# A minibinder against a dinitrogenase cofactor biosynthesis protein

A phenylalanine on a loop is the landmark of this site, an aromatic ring among lysines and glutamates. It belongs to the target, a bacterial dinitrogenase iron-molybdenum cofactor biosynthesis protein. Structures and effects alike are computed, with each outcome drawn from comparing predicted interfaces and none from measurement.

Target sequence: MIRIACATDDDVHFYHGHFGDAPYYLIYEMEEDGRYSVAERIENTAPEERMHGDPEKAKGIMEIMKKEFVDVLINIQFGPNIKRIRKNFVPVLSNIKEIEPALNHLANRMGEIKEELKNQEKKIIILP

Starting binder, a helical design of 70 residues: SLFSREELERIFRQAFEQFFNDNPDLSREGKEEGAYALAKALIAEYPGRIGLSRAVRVIRQVLADLFAAQ

Co-folded model of the target and the binder:
Amino acid sequence: MIRIACATDDDVHFYHGHFGDAPYYLIYEMEEDGRYSVAERIENTAPEERMHGDPEKAKGIMEIMKKEFVDVLINIQFGPNIKRIRKNFVPVLSNIKEIEPALNHLANRMGEIKEELKNQEKKIIILP
Amino acid sequence: SLFSREELERIFRQAFEQFFNDNPDLSREGKEEGAYALAKALIAEYPGRIGLSRAVRVIRQVLADLFAAQ
């Protein structure tokens, strides 16, 4: 089983901007046979909550993803953070705009994802 | 069979308390980072026994409790 963070603003399509700028994320759990379901919905933190003083509240979305035991990040673009992402997560760059159609394709790549998870610096996987 | 919430709490609390006691000079951020690394190792030790959404919630609660008790 792997955990996949999908950047979105409508539950259906990937976010149109960079992965880190999405208003929220759907965390999917995908089983070995490629079946998947939504496990969590993670809000990108409101600025006001981050400004209530403590430096610990100013955590980036990448720290949240680590604490959610996410293996894979998927969106249509990642922006300049890709090098930091590749150290901790398998990045999936999707040319498919709809989340679940993209996950159906990703299900055929489970062996490749698992192999990349063993590497210190993960390769980018491109869908389709 | 999945561990109950109470069993998960005991597993994580015992491991985190030991880690904090062994590393008293770590910053709060260092203790938190180490606790999550330890939790990941524990999850791998018990394949199929730990639901991850529940583990996330239990870990947050245990860490909140331990930091409050400092």
């Amino acid at each position: 089983m792997i955990r996949i963070a999908c950047a979105t603003d409508d539950d259906v399509h990937f976010y149109h901007g960079h992965f880190g700028d999405a208003p929220y994320y759907l965390i999917y759990e995908m089983e070995e046979d490629g079946r998947y379901s939504v496990a969590e919905r993670i809000e990108n933190t409101a600025p006001e909550e981050r400004m209530h003083g403590d430096p610990e509240k100013a955590k980036g979305i990448m720290e949240i993803m680590k604490k959610e035991f996410v293996d894979v990040l998927i969106n249509i673009q990642f922006g300049p953070n890709i090098k930091r992402i590749r150290k901790n997560f398998v990045p999936v760059l999707s040319n498919i705009k709809e989340i679940e159609p993209a996950l159906n394709h990703l299900a055929n790549r489970m062996g490749e994802i698992k192999e990349e998870l063993k590497n210190q610096e993960k390769k980018i996987i491109i869908l389709p | 069979s999945l561990f109950s919430r109470e069993e998960l709490e005991r597993i994580f609390r015992q491991a985190f308390e030991q880690f904090f006691n062994d590393n008293p000079d770590l910053s709060r951020e260092g203790k938190e980072e180490g606790a999550y690394a330890l939790a990941k190792a524990l999850i791998a030790e018990y394949p199929g026994r730990i639901g991850l959404s529940r583990a996330v919630r239990v870990i947050r609660q245990v860490l909140a409790d331990l930091f409050a008790a400092q």

Every replacement is made in the binder. Each variant is built from and compared with the parent, the best design so far.

## Helix 3 and the target's loop

Binder Val56, in helix 3, rests against target Glu68 and Phe69. Does V56I weaken binding? Yes, it is predicted to weaken it greatly. Isoleucine touches the same residues, but binder Ser53 and Arg57 lose contacts with target Glu40. The extra carbon may shift the helix in this setting.

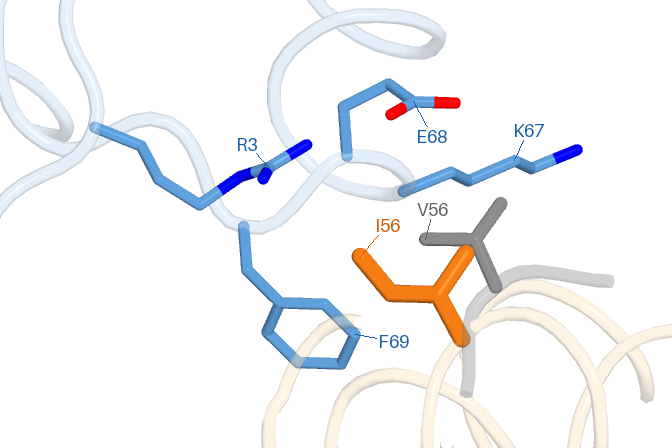
V56I beside target Glu68 and Phe69, with the old side chain in gray, the new one in orange and target residues in blue. The close-ups each come from a single predicted structure, whose polar contacts are dashed; the text goes by what most predictions agree on, which may be fewer bonds.

Binder Leu52, also in helix 3, lies against target Met1 and Arg3. Assuming the L52M variant were built, would it beat the parent? Most likely, yes. Methionine keeps both contacts and adds target Phe69, which binder Tyr36 and Lys40 now touch too. Its longer, flexible chain probably helps enclose the ring. This variant becomes the parent.

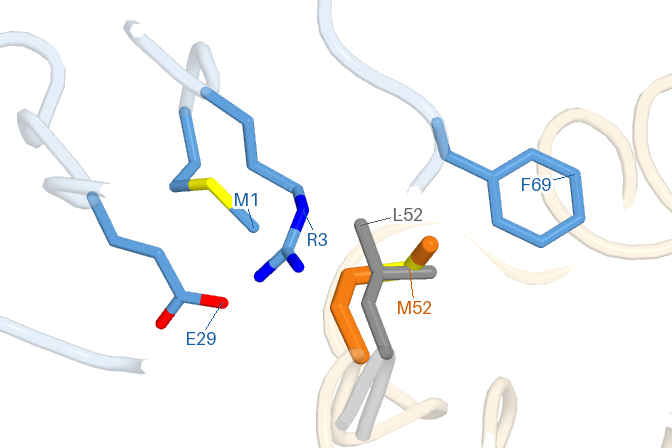
L52M with target Met1, Arg3 and Phe69.

Binder Met52 touches target Met1, Arg3 and Phe69, binder Arg60 forms a salt bridge with target Glu68, and binder Asp65 has no lasting partner. Do M52L, R60H and D65E together bring stronger binding? No, predicted binding weakens. His60 hydrogen-bonds to the backbone of target Lys67, Glu65 stays unengaged, and Leu52 misses Phe69. That last loss is a plausible cause, though the three effects cannot be separated.

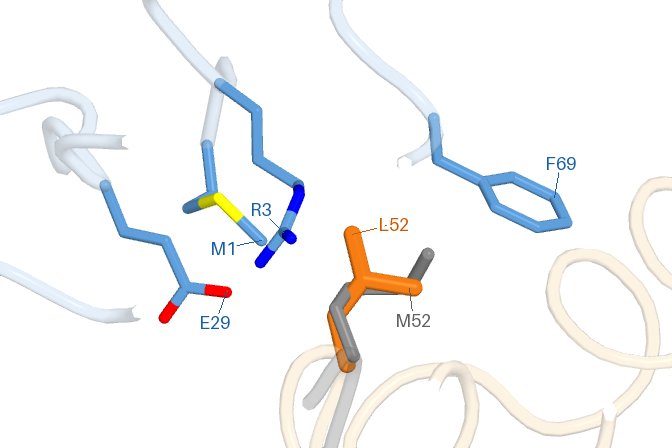
M52L with target Met1, Arg3 and Phe69.

## The charged rim

Binder Glu32, in helix 2, makes a salt bridge with target Lys67. Is E32H positive, negative or null for affinity? Negative, most likely. Histidine holds no steady contact with the target, presumably because a mostly neutral ring cannot stand in for a carboxylate beside lysine.

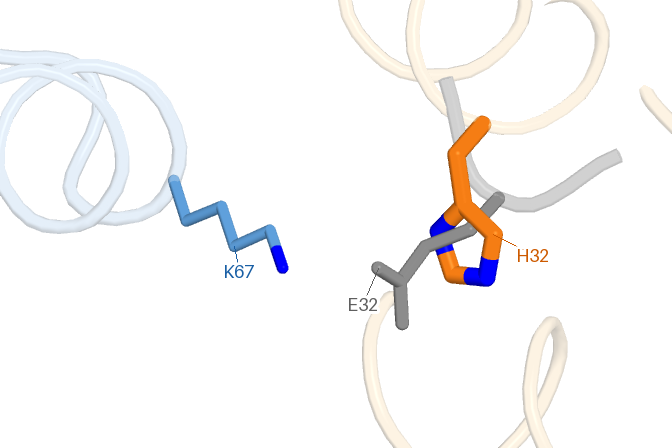
E32H near target Lys67.

Binder Ala37, further along helix 2, has no regular contact with the target. After A37D, how well does this binder bind? Probably about as well as before. Asp37 and binder Glu33 both pair with target Lys66, while binder Arg57 loses its salt bridge to target Glu40. The gains and the loss may cancel, and the parent stays.

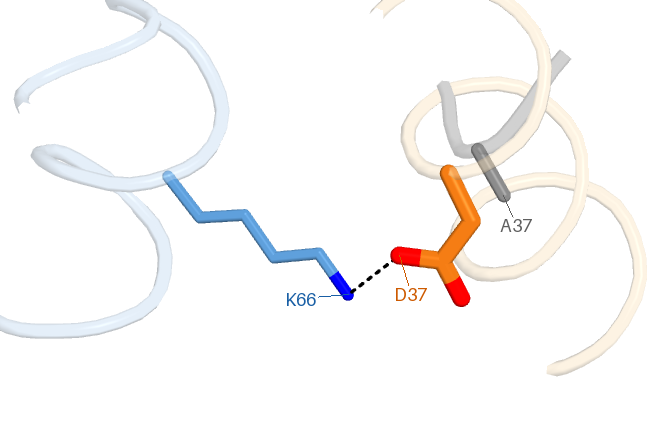
A37D near target Lys66.

Binder Asn21, in helix 1, has no target partner, while binder Arg60 pairs with target Glu68. Can a variant with N21R and R60H out-bind the parent? Yes, it is predicted to. Arg21 makes no steady contact, His60 hydrogen-bonds to the backbone of target Lys67, and binder Ser53 switches its hydrogen bonding from target Glu40 to target Glu29. R60H has now appeared in both a weaker and a stronger variant, so its own contribution is uncertain. Both replacements are carried forward.

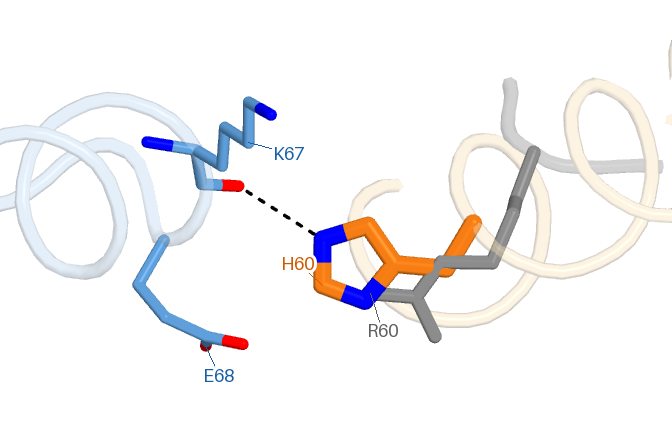
R60H with target Lys67 and Glu68.

In this parent, binder Glu32 bridges target Lys59 and Lys67 and also lies against the latter. Does E32K weaken binding? Yes, severely, according to the prediction. The binder can no longer be placed reliably on the target. A positive charge facing two lysines probably turns attraction into repulsion.

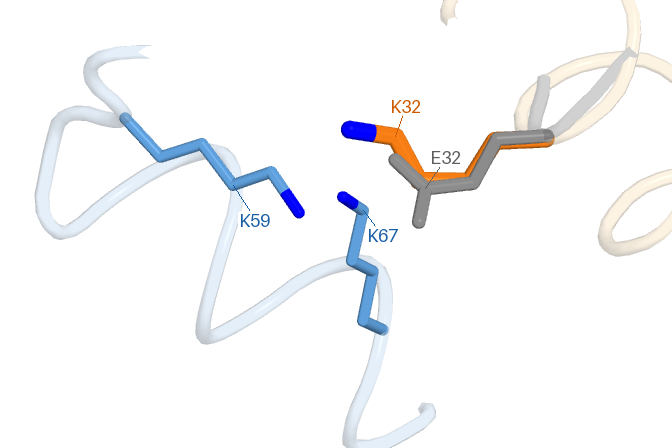
E32K, laid onto the parent's pose, near target Lys59 and Lys67.

## Tyr36, Arg57 and their neighbours

Binder Tyr36, in helix 2, leans on target Lys67 and Phe69, while binder Glu29, in the same helix, has no steady contact. Would a variant with E29A and Y36Q beat the parent? Probably not; it would fall far short. No dependable binding arrangement emerges. Losing the tyrosine is the likelier cause, since glutamine lacks a broad ring to lay against lysine and phenylalanine.

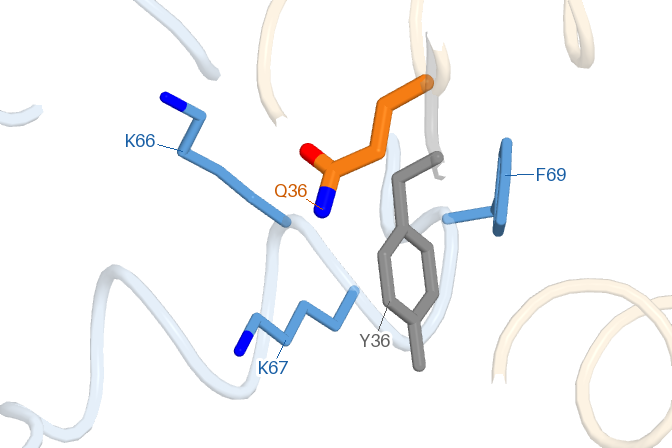
Y36Q with target Lys66, Lys67 and Phe69.

Binder Val56 meets target Glu68 and Phe69, and binder Glu29 and Tyr36 sit as just described. Do E29D, Y36M and V56F bring stronger binding? No, predicted binding weakens sharply, and the binder's position becomes uncertain. Methionine may be a poor substitute for the ring at 36, or phenylalanine may crowd position 56; this variant cannot tell which.

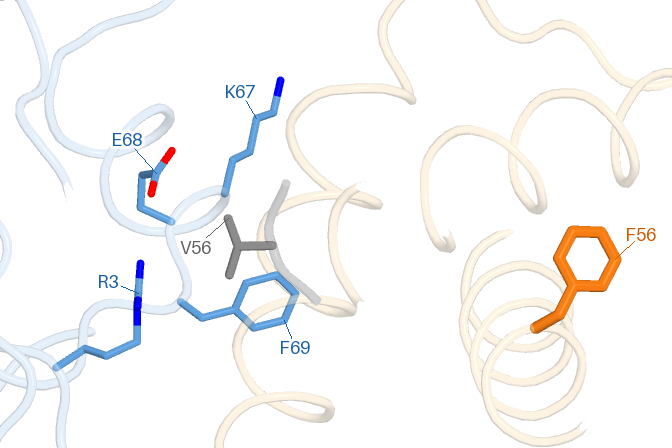
V56F, laid onto the parent's pose, near target Glu68 and Phe69.

Binder Tyr36 touches target Lys67 and Phe69, binder Ile43 in helix 2 touches that same phenylalanine, and binder His60 bonds to the lysine's backbone. Are Y36T, I43V and H60N together positive, negative or null for affinity? Strongly negative, most likely. Asn60 preserves the hydrogen bond, but Thr36 reaches only Phe69, Val43 loses contact, and binder Glu32 lets go of Lys67. The smaller side chains at 36 and 43 probably leave the site poorly covered.

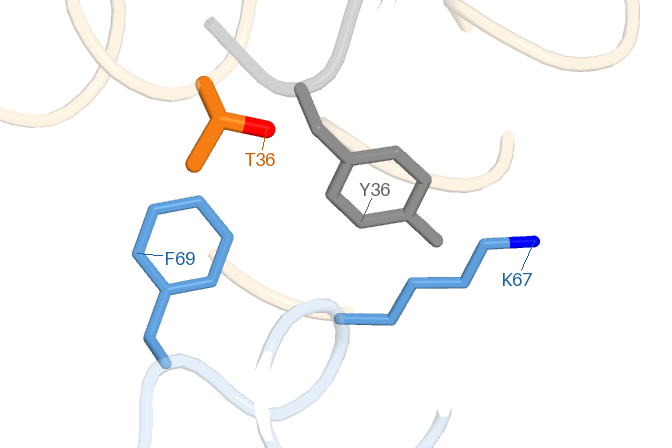
Y36T with target Lys67 and Phe69.

Binder Arg57, in helix 3, pairs with target Glu40 and hydrogen-bonds to the backbone of target Ala39, while binder Glu29 remains unengaged. After E29L and R57L, how well does this binder bind? Probably less well than before. Neither leucine holds on to the target, and binder His60 loses its backbone bond. Leucine's inability to replace arginine's polar contacts may contribute.

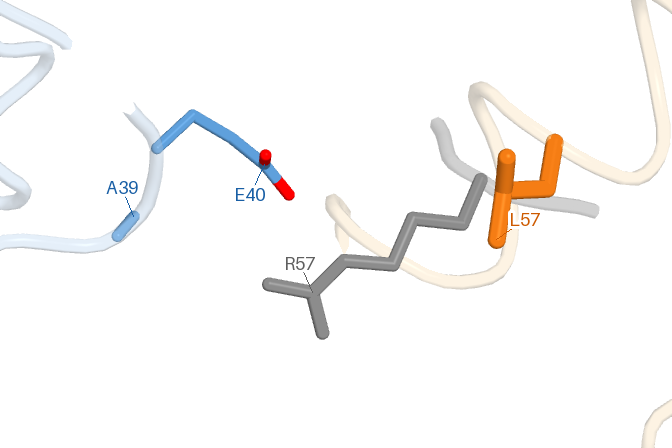
R57L with target Ala39 and Glu40.

## The side chains around target Phe69

Binder Pro24 and Gly51 lie in loops without steady target contacts, and binder Val56 touches target Glu68 and Phe69. Can a variant with P24A, G51N and V56I out-bind the parent? Yes, it is expected to. Ile56 keeps the same partners and the new loop residues gain none, but binder Ala39 and Lys40 now meet Phe69, while binder Arg57 loses its salt bridge. V56I alone fared badly in the starting design, so its effect may depend on the loop replacements or on those adopted earlier. The contacts do not settle this. All three enter the parent.

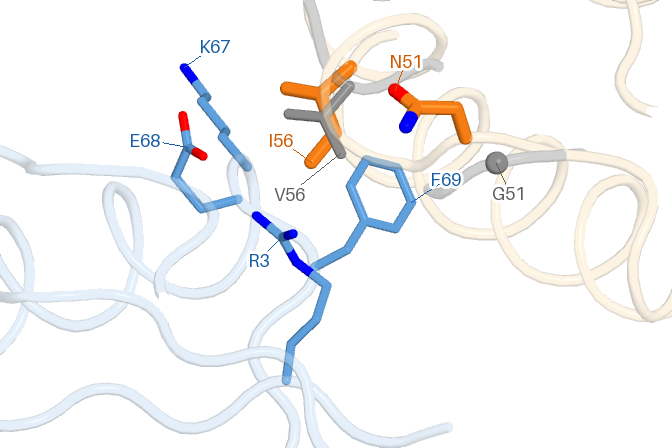
V56I and G51N, shown with target Arg3, Glu68 and Phe69.

Binder Ala39, in helix 2, now sits against target Phe69. Does A39F weaken binding? Yes, the predicted loss is large. The new ring still touches Phe69, but binder Ile43 no longer does, and binder Glu32 separates from target Lys67. The added bulk probably pushes helix 2 away, and new salt bridges from binder Arg57 do not compensate.

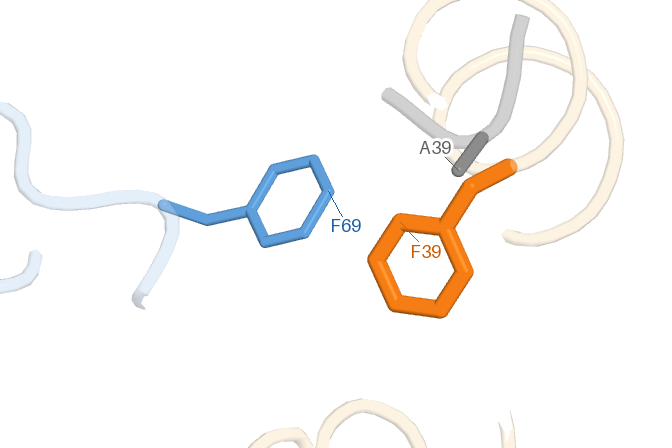
A39F against target Phe69.

A39V puts a more modest side chain in place of the alanine touching target Phe69. Would this variant beat the parent? Probably not; it would trail by a wide margin. Valine reaches the ring, but binder Ile43 again loses it, and binder Met52 parts from target Arg3. Even two extra carbons seem too many, and valine also suits a helix less well.

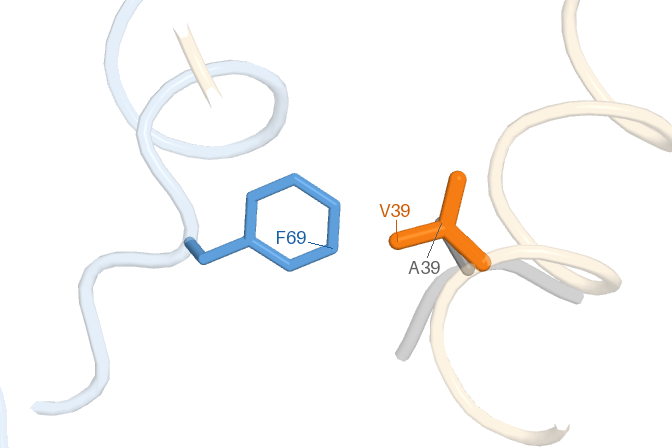
A39V against target Phe69.

Binder Glu32 pairs with target Lys67 and lies near the like charge of target Glu63, while binder Tyr36 spans target Lys67 and Phe69. Do E32K and Y36H bring stronger binding? No, computed binding drops steeply, with no trustworthy placement of the binder. Any attraction to Glu63 seems insufficient. E32K alone was already very damaging in an earlier parent, so the histidine's share is unknown.

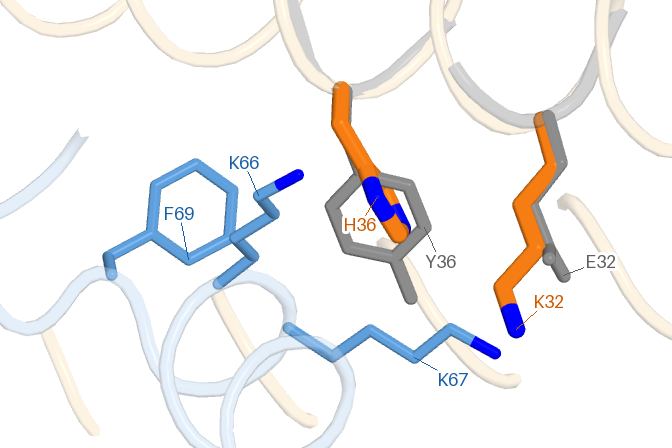
Y36H and E32K, laid onto the parent's pose, with target Lys66, Lys67 and Phe69.

Leucine favors helices and offers another way to fill binder position 39, where alanine touches target Phe69. Is A39L positive, negative or null for affinity? Very negative, most likely. Leu39 contacts the ring, but binder Ile43 and Ile59 both lose it. All three larger residues dislodge Ile43, which points to size as the shared problem.

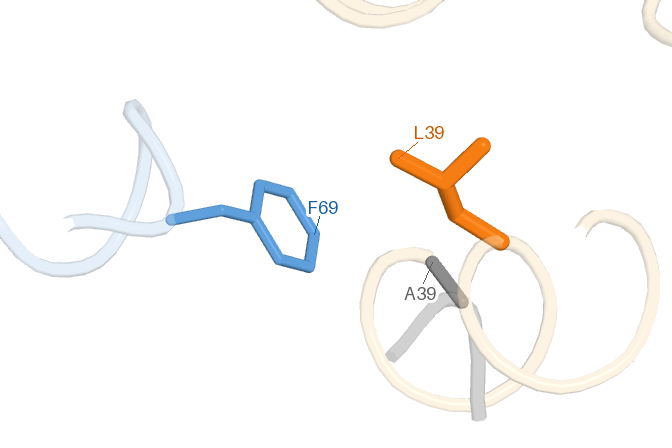
A39L against target Phe69.

Binder Tyr36 covers target Lys67 and Phe69, and binder Ile56 rests on target Glu68 and Phe69. After Y36V and I56K, how well does this binder bind? Probably far less well than before. The prediction offers no credible bound arrangement. Removing the aromatic ring and putting a charge beside Phe69 could each disrupt the nonpolar cluster.

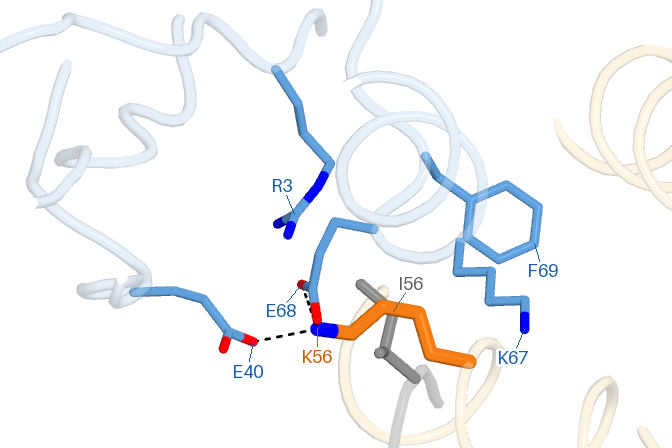
I56K with target Arg3, Glu40, Glu68 and Phe69.

I56D changes only the binder isoleucine lying against target Glu68 and Phe69. Can this variant out-bind the parent? No, it is predicted to fall far short, and where it would sit is unclear. Aspartate probably both removes nonpolar surface from the ring and repels Glu68.

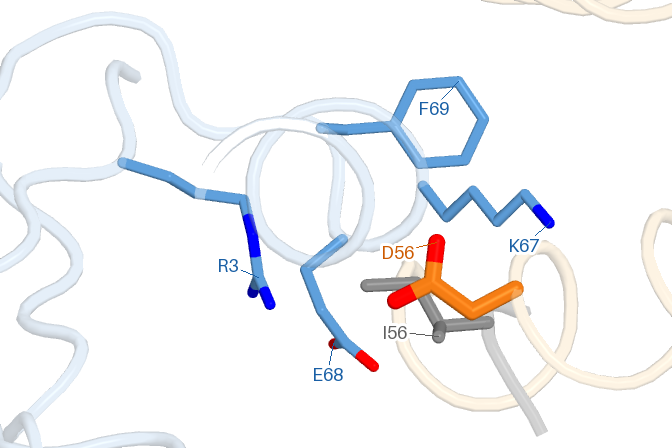
I56D with target Arg3, Lys67, Glu68 and Phe69.

## What this target wants

The best design carries N21R, P24A, G51N, L52M, V56I and R60H. It is predicted to bind far better than the start, and its interface is modelled with confidence.

Final binder: SLFSREELERIFRQAFEQFFRDNADLSREGKEEGAYALAKALIAEYPGRINMSRAIRVIHQVLADLFAAQ

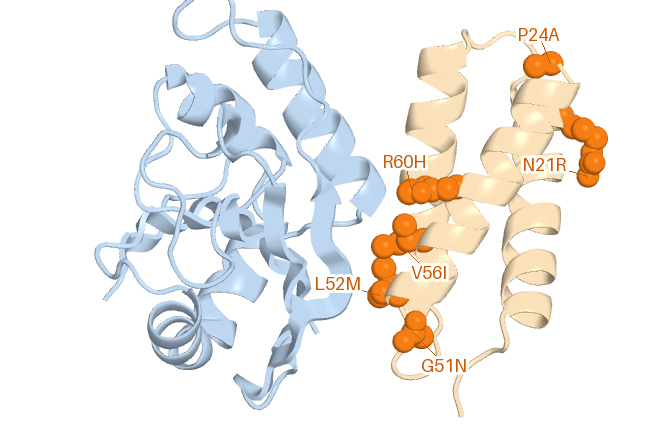
The whole final complex, with the target in pale blue, the binder in pale orange and the side chains that differ from the start as orange spheres.

The predictions favor a close, largely nonpolar enclosure of target Phe69, built from binder Tyr36, Ala39, Lys40, Ile43, Met52, Ile56 and Ile59. Position 39 should stay as small as alanine, and position 52 does better with methionine than leucine. Position 56 suits valine or isoleucine, depending on the rest of the binder. Tyrosine appears worth keeping at 36, though it was only ever replaced alongside other residues.

At the rim, the predictions favor glutamate at binder position 32, facing target Lys67. Binder His60 bonds to that lysine's backbone and binder Lys40 pairs with target Asp71, but neither contact was tested alone. Extra salt bridges do not guarantee a gain. The changes to avoid are bulk at 39, charge at 56, and removal or reversal of the negative charge at 32.